Researcher: The target is the transcriptional regulator MntR from Pseudomonadota. Its site is a helical surface mixing hydrophobic and charged side chains, and the design is an 88-residue minibinder.

Target sequence: MTKNEEVLSSNLACFKKKTNNLQGFIQVRAAHRRELIDDYIELIADLIQERGEARQVDLALRLGVTQPTVAKMLKKLIASSLIKHKRYCGVSLTKQGRQLAYENHIRHKIVKTFLIDLGINKKIAQRDAEGIEHHVSNETLLAFIQFSKRFNK

Starting binder: TEQMGDTKTNDRLLDRVEALEDGEKRERGMAIYRRLMDPEFDIMAILFELMQNKGRGDKKLERRLEKQHREKLAQWNVVKDELEDHLN

In silico complex, binder last:
């Protein structure tokens, strides 16, 4: 191992320690958890619209996770009053869950539209909107709306 | 429905326009699709304002926004029906 590699490694470690990783990590984890909840709620709403039902196996397939992972999250969503149990291993949205799905669709639409207005391909804009929409403030979302309105005049 | 001007509907309509083999028909379809966007931006702004008002309980504002939403939704649906007729 050369002296330059040791200095680089030491500088990287120092840089990492100087950032407030705990506060940043807490914020990132909170955003990720909100994003995961929102993904489940949106998918449940979509499956109900597409097929008339949302079942655990369909959620696992669409999310690319195991059924035990889905079952664990569904229990949390039931405890949060966002979904309720339905016969035949299905779930449905409560009023609170439908409201959350509605709000998520609004946020997604705002961000995706803004990205398309910037000239981003529709498929990429869809993916990036999903990654961005839970990490922006209401002030930023409002600015996106106003930009899109001005841009498309 | 609860999802007015939803992303999936717009994506499906745009995909169908872009898949048209006749270039002239595709261009006309794109022009109609662009006309959806004006009422859709207004709907987005109205729904965003309704979302922000939910915790405040301003009933007069809520009723005004819901009226505006219904009016813009009607505009959006007229253009959507025109696009669907063009695609069929």
């Amino acid at each position: 191992m050369t002296k330059n590699e040791e200095v680089l490694s030491s500088n990287l470690a120092c840089f990492k320690k100087k950032t407030n990783n705990l506060q940043g990590f807490i914020q990132v984890r909170a955003a990720h958890r909100r994003e995961l909840i929102d993904d489940y709620i949106e998918l449940i709403a979509d499956l109900i619209q597409e097929r008339g039902e949302a079942r655990q196996v369909d959620l696992a397939l669409r999310l690319g996770v195991t059924q035990p992972t889905v079952a664990k999250m569904l229990k949390k969503l039931i405890a949060s009053s966002l979904i309720k149990h339905k016969r035949y291993c299905g779930v449905s949205l409560t009023k609170q869950g439908r409201q959350l799905a509605y709000e998520n669709h609004i946020r997604h639409k705002i961000v995706k539209t803004f990205l398309i207005d910037l000239g981003i391909n529709k498929k990429i804009a869809q993916r990036d909107a999903e990654g961005i929409e839970h990490h922006v403030s209401n002030e930023t979302l409002l600015a996106f709306i106003q930009f899109s309105k001005r841009f498309n005049k | 429905t609860e999802q007015m001007g939803d992303t999936k509907t717009n994506d499906r309509l745009l995909d169908r326009v872009e898949a048209l083999e006749d270039g002239e028909k595709r261009e006309r379809g794109m022009a109609i699709y662009r006309r959806l966007m004006d009422p859709e931006f207004d709907i987005m702004a109205i729904l965003f304002e309704l979302m922000q008002n939910k915790g405040r309980g301003d009933k007069k504002l809520e009723r005004r926004l819901e009226k505006q939403h219904r009016e813009k939704l009607a505009q959006w649906n007229v253009v959507k029906d025109e696009l669907e007729d063009h695609l069929n």

Modeller: All structures and binding effects discussed here are computed predictions rather than experimental measurements.

Researcher: The first trial is F48V, in the binder's second helix, where Phe48 lies against the target's Ile110, Asn138, Leu141, Leu142 and Ile145. What happens?

Modeller: Predicted binding is much stronger, and this becomes the parent, the design that further mutations build on and are compared with. Val48 keeps Asn138, Leu141 and Leu142, while binder Met44 now reaches Ile145. The smaller side chain may let the helix settle more comfortably.

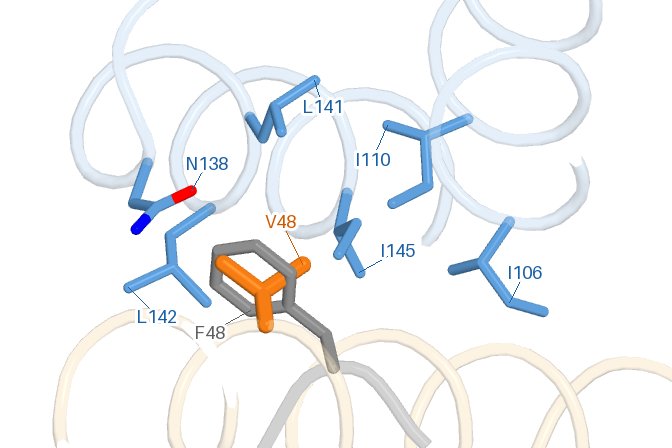
F48V beside target Asn138, Leu141 and Leu142, with the old side chain gray, the new one orange and target residues blue. Throughout, dashed lines are the polar contacts of just the one model drawn; the text follows the consensus of the predictions, so the two can differ.

Researcher: And G5L? Gly5, in a binder loop, has no stable contact with the target.

Modeller: It is predicted to be advantageous and is carried forward. Leu5 rests against target Tyr102 and Ile106 and makes a backbone hydrogen bond to Tyr102. Replacing flexible glycine with a hydrophobic residue probably helps anchor the loop.

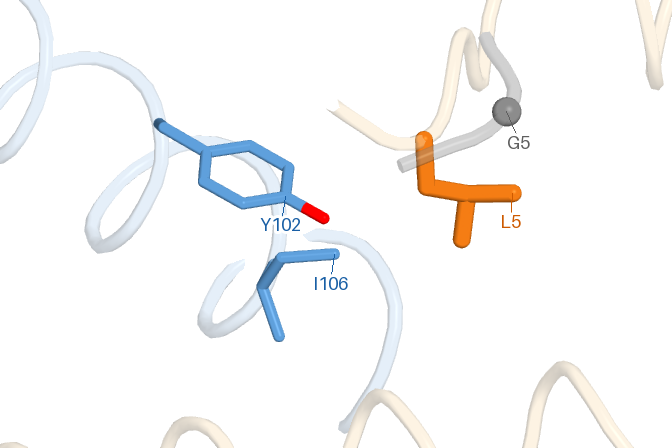
G5L with target Tyr102 and Ile106.

Researcher: What about D42M, in the second helix? Asp42 forms a salt bridge with target Lys149.

Modeller: Predicted binding is unchanged, so the parent stays. Methionine only grazes Lys149, suggesting that the bridge contributes little overall.

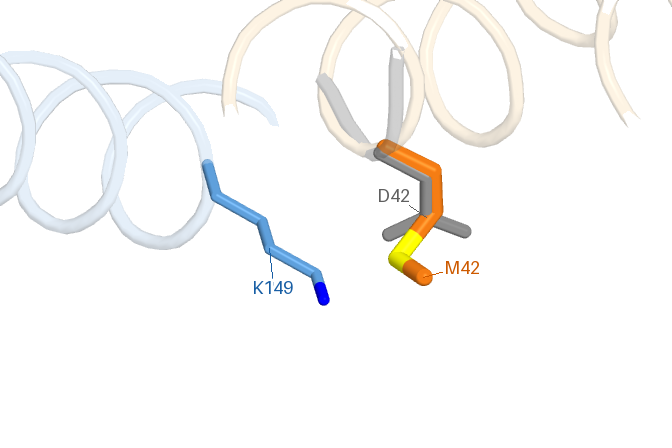
D42M with target Lys149.

Researcher: In the binder's loop, Met4 contacts target Arg98 and Tyr102. How does M4W fare?

Modeller: It is predicted to impair binding and is dropped. Tryptophan keeps both partners and adds target Gln99, so the contacts do not explain the decline.

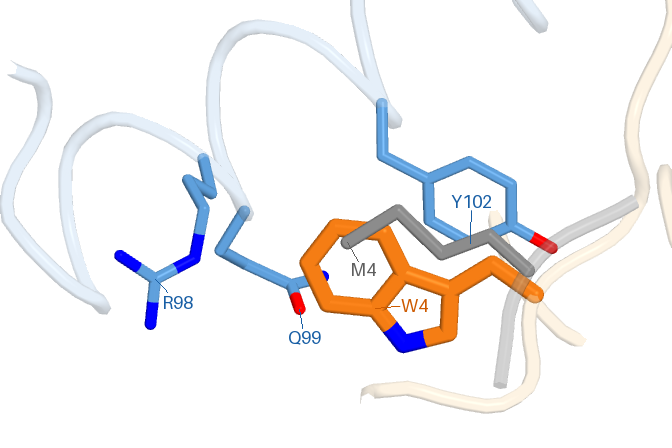
M4W with target Arg98, Gln99 and Tyr102.

Researcher: I43V shortens a second-helix residue that just brushes target Tyr102. What is the effect?

Modeller: It is predicted to be tolerated, but is not kept. Valine is equally peripheral, which may be why losing a carbon matters little despite some shifts in neighboring contacts.

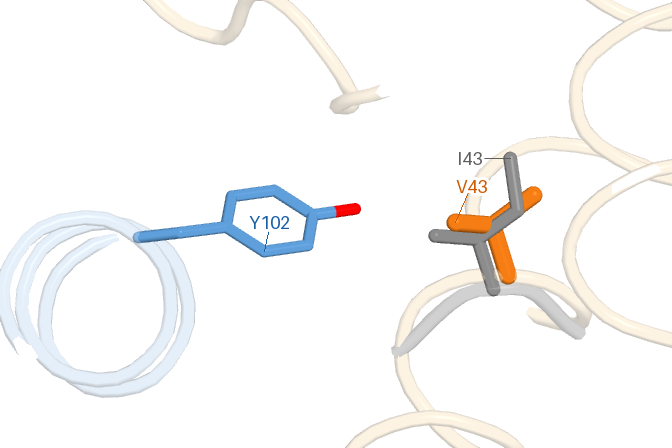
I43V with target Tyr102.

Researcher: And E2D, at a loop position with no lasting target contact?

Modeller: Predicted binding is unchanged, and Glu2 stays. Aspartate only skims target Lys95. Binder Thr1 gains a backbone hydrogen bond to target Gln99, apparently to little effect.

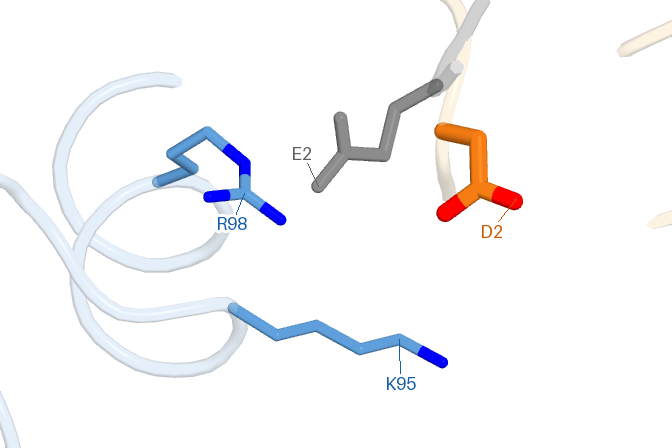
E2D with target Lys95 and Arg98.

Researcher: Ala45, in the binder's second helix, lightly touches target Leu142 and Ile145. What does A45L do?

Modeller: The calculation is indifferent, so the parent stands. Leucine packs against Ile145, while the bridge from binder Asp42 to target Lys149 disappears. Extra hydrophobic bulk seems to bring no net benefit here.

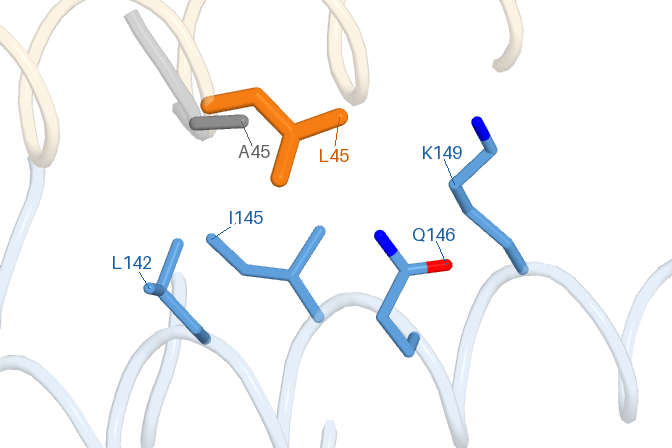
A45L with target Leu142, Ile145, Gln146 and Lys149.

Researcher: M4K returns to the loop methionine lying against target Arg98 and Tyr102. How does lysine compare?

Modeller: Predicted binding is reduced, and Met4 remains. Lysine keeps Tyr102 but trades packing against Arg98 for a hydrogen bond to its backbone. Taken with tryptophan, this suggests a preference for a slender, uncharged side chain.

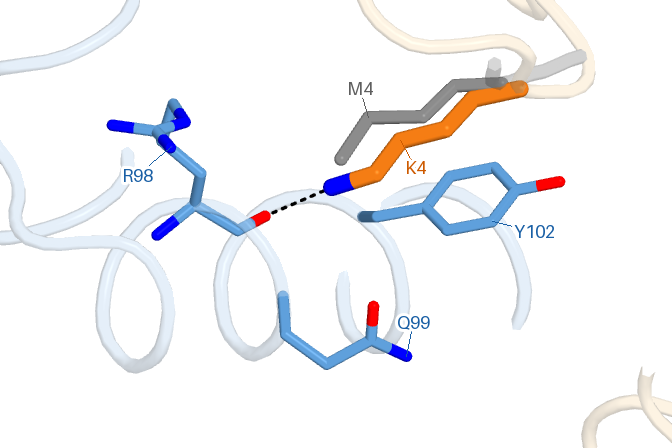
M4K with target Arg98, Gln99 and Tyr102.

Researcher: What about K54L? Lys54, in the second helix, makes a salt bridge with target Glu103.

Modeller: It is predicted to be severely damaging and is discarded. Leucine hardly reaches Glu103 and cannot complement its charge, so this ion pair probably matters much more than the one at binder position 42.

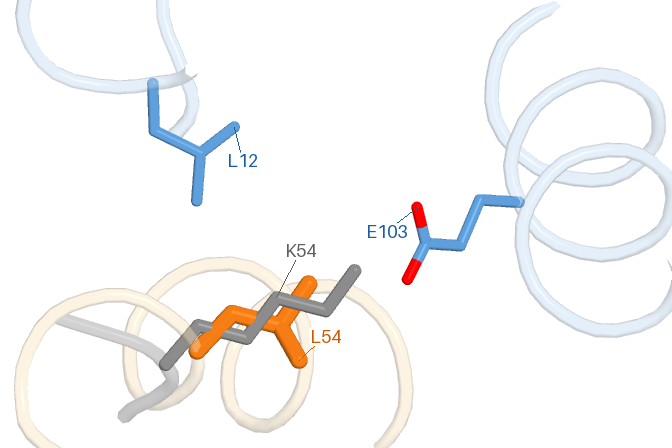
K54L with target Leu12 and Glu103, the old binder superimposed on the new pose.

Researcher: L14Q and Q52K come together. Leu14, in the first helix, grazes target Lys122, and Gln52, in the second, rests against target Asn138. What follows?

Modeller: Predicted binding is unchanged, and neither is kept. Each replacement makes much the same contact as before, which may explain the indifference.

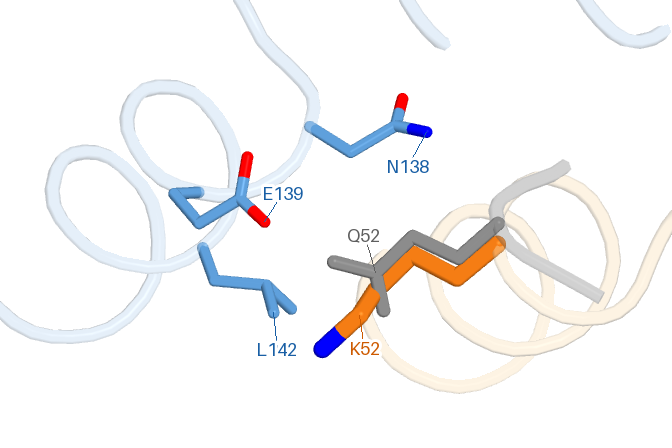
Q52K with target Asn138, Glu139 and Leu142.

Researcher: F41Y adds a hydroxyl to a second-helix ring that contacts target Ile145, Ser148 and Lys149. How does it do?

Modeller: It is predicted to be tolerated, without displacing the parent. Tyrosine retains those contacts and hydrogen-bonds to target Asn152, while binder Met37 loses touch with that residue. The two changes may offset each other.

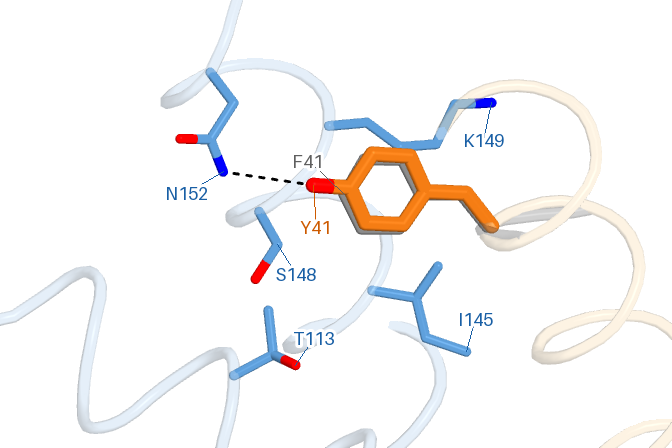
F41Y with target Ile145, Ser148, Lys149 and Asn152.

Researcher: What about N10R with L47V? Asn10, in the first helix, brushes target Lys109, while Leu47, in the second, lies against target Tyr102 and Ile106.

Modeller: Predicted binding is improved, and both enter the parent. Val47 keeps its partners and adds target Glu103. Binder Thr7 gains contacts with target His105, Ile106 and Lys109, although binder Leu5 loses Ile106 and Phe41 loses target Ile145. Arg10 sits near the like-charged Lys109, which looks unhelpful. The benefit may come from repacking of the loop, but neither mutation can be credited alone.

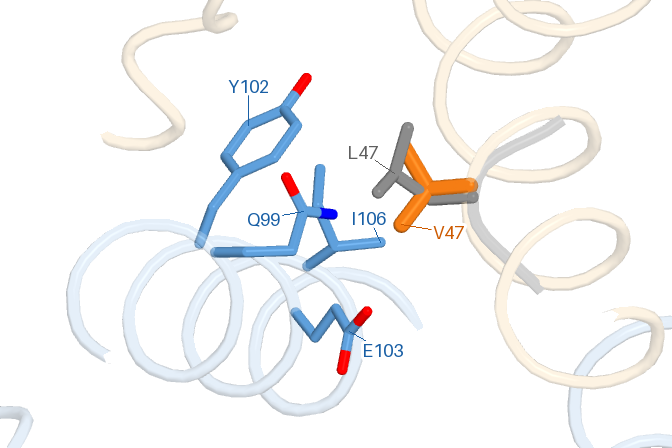
L47V with target Gln99, Tyr102, Glu103 and Ile106.

Researcher: In this parent, binder Ala45 already contacts target Ile145. What does A45L do here?

Modeller: Predicted binding is again unchanged, and alanine stays. Leucine contacts the same residue, and binder Phe41 regains it too. A methyl group appears sufficient.

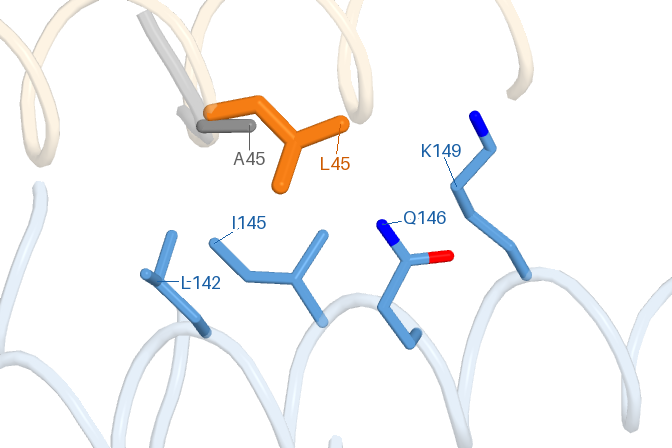
A45L with target Leu142, Ile145, Gln146 and Lys149.

Researcher: And T7V with F41L? Thr7, in the loop, meets target His105, Ile106 and Lys109, with a backbone hydrogen bond to Lys109. Phe41 now touches target Thr113, Ser148, Lys149 and Asn152.

Modeller: The pair is predicted to be tolerated, but is not adopted. Valine, shaped like threonine, preserves the loop contacts. Leu41 keeps Ser148 and Lys149 and exchanges the others for target Ile145. Neither the hydroxyl nor the aromatic ring seems essential.

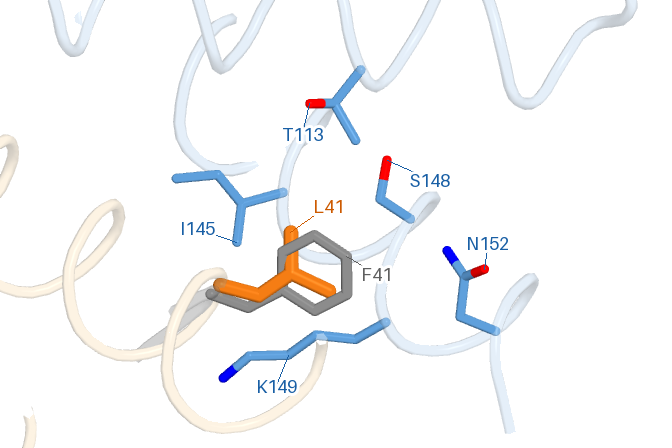
F41L with target Thr113, Ile145, Ser148, Lys149 and Asn152.

Researcher: T7S changes that same threonine, alongside H69L in the third helix. His69 packs against target Tyr102 and hydrogen-bonds to it. What is the result?

Modeller: This combination is disfavored by the calculation and set aside. Ser7 gains hydrogen bonds to target His105 but loses Ile106 and the backbone bond to Lys109. Leu69 makes no consistent target contact. Losses at either position, or both, could be responsible.

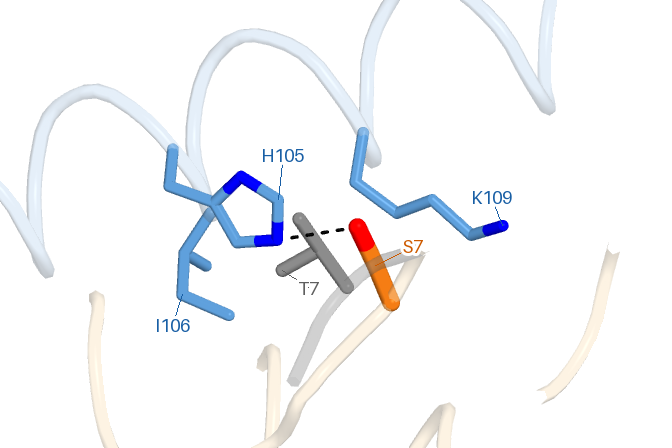
T7S with target His105, Ile106 and Lys109.

Researcher: How about F41S with V47F? Phe41 lies against target Thr113, Ser148, Lys149 and Asn152, and Val47 against target Tyr102, Glu103 and Ile106.

Modeller: Predicted binding is far weaker, so the parent is retained. Ser41 keeps only Lys149. Phe47 adds target Gln99, while binder Thr7 loses Ile106 and its backbone bond to target Lys109. Lost packing at 41 and crowding at 47 are both plausible causes, and this trial cannot separate them.

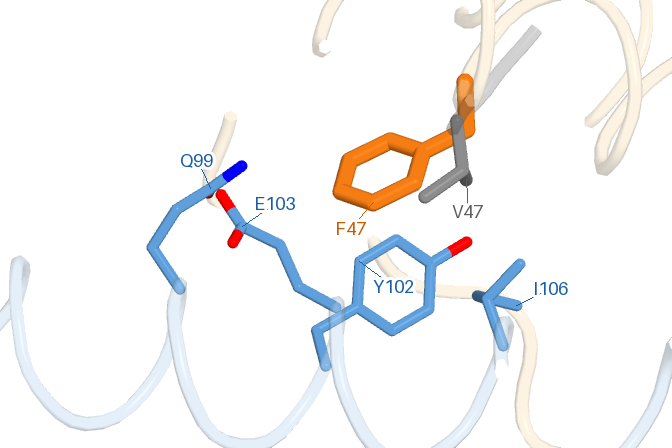
V47F with target Gln99, Tyr102, Glu103 and Ile106.

Researcher: Which design ranks highest overall?

Modeller: The one carrying G5L, N10R, L47V and F48V. Its predicted binding is much stronger than the starting binder's, and its interface is modelled with confidence.

Final binder: TEQMLDTKTRDRLLDRVEALEDGEKRERGMAIYRRLMDPEFDIMAIVVELMQNKGRGDKKLERRLEKQHREKLAQWNVVKDELEDHLN

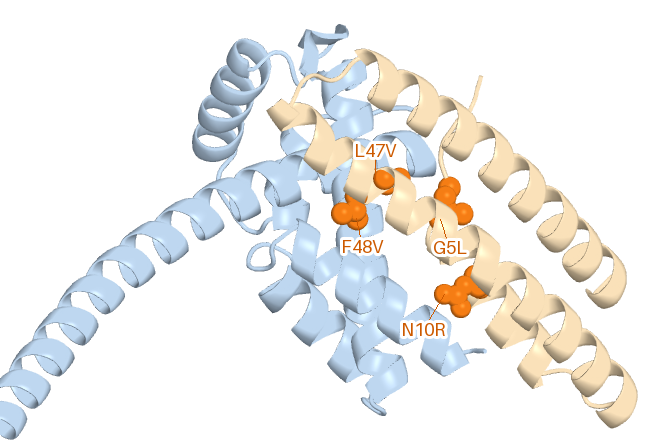
The final complex, with the target pale blue, the binder pale orange and side chains that differ from the start as orange spheres.

Researcher: What does this target want from a binder?

Modeller: The predictions favor a hydrophobic face on the binder's second helix. It places compact Val48 against target Leu141 and Leu142, Val47 against Tyr102 and Ile106, and Met44 against Ile110 and Ile145, though Val47 is supported only together with Arg10, and Met44 is never varied. Binder position 41 accepts phenylalanine, tyrosine or, alongside T7V, leucine. Position 54 appears to need a positive charge facing target Glu103.

In the binder's loop, the calculations favor methionine at 4, leucine at 5 and a beta-branched residue at 7, with third-helix His69 also engaging target Tyr102. They argue against phenylalanine at 48, tryptophan or lysine at 4, leucine at 54, and the pairs T7S with H69L and F41S with V47F. At this site, fit appears to count for more than bulk.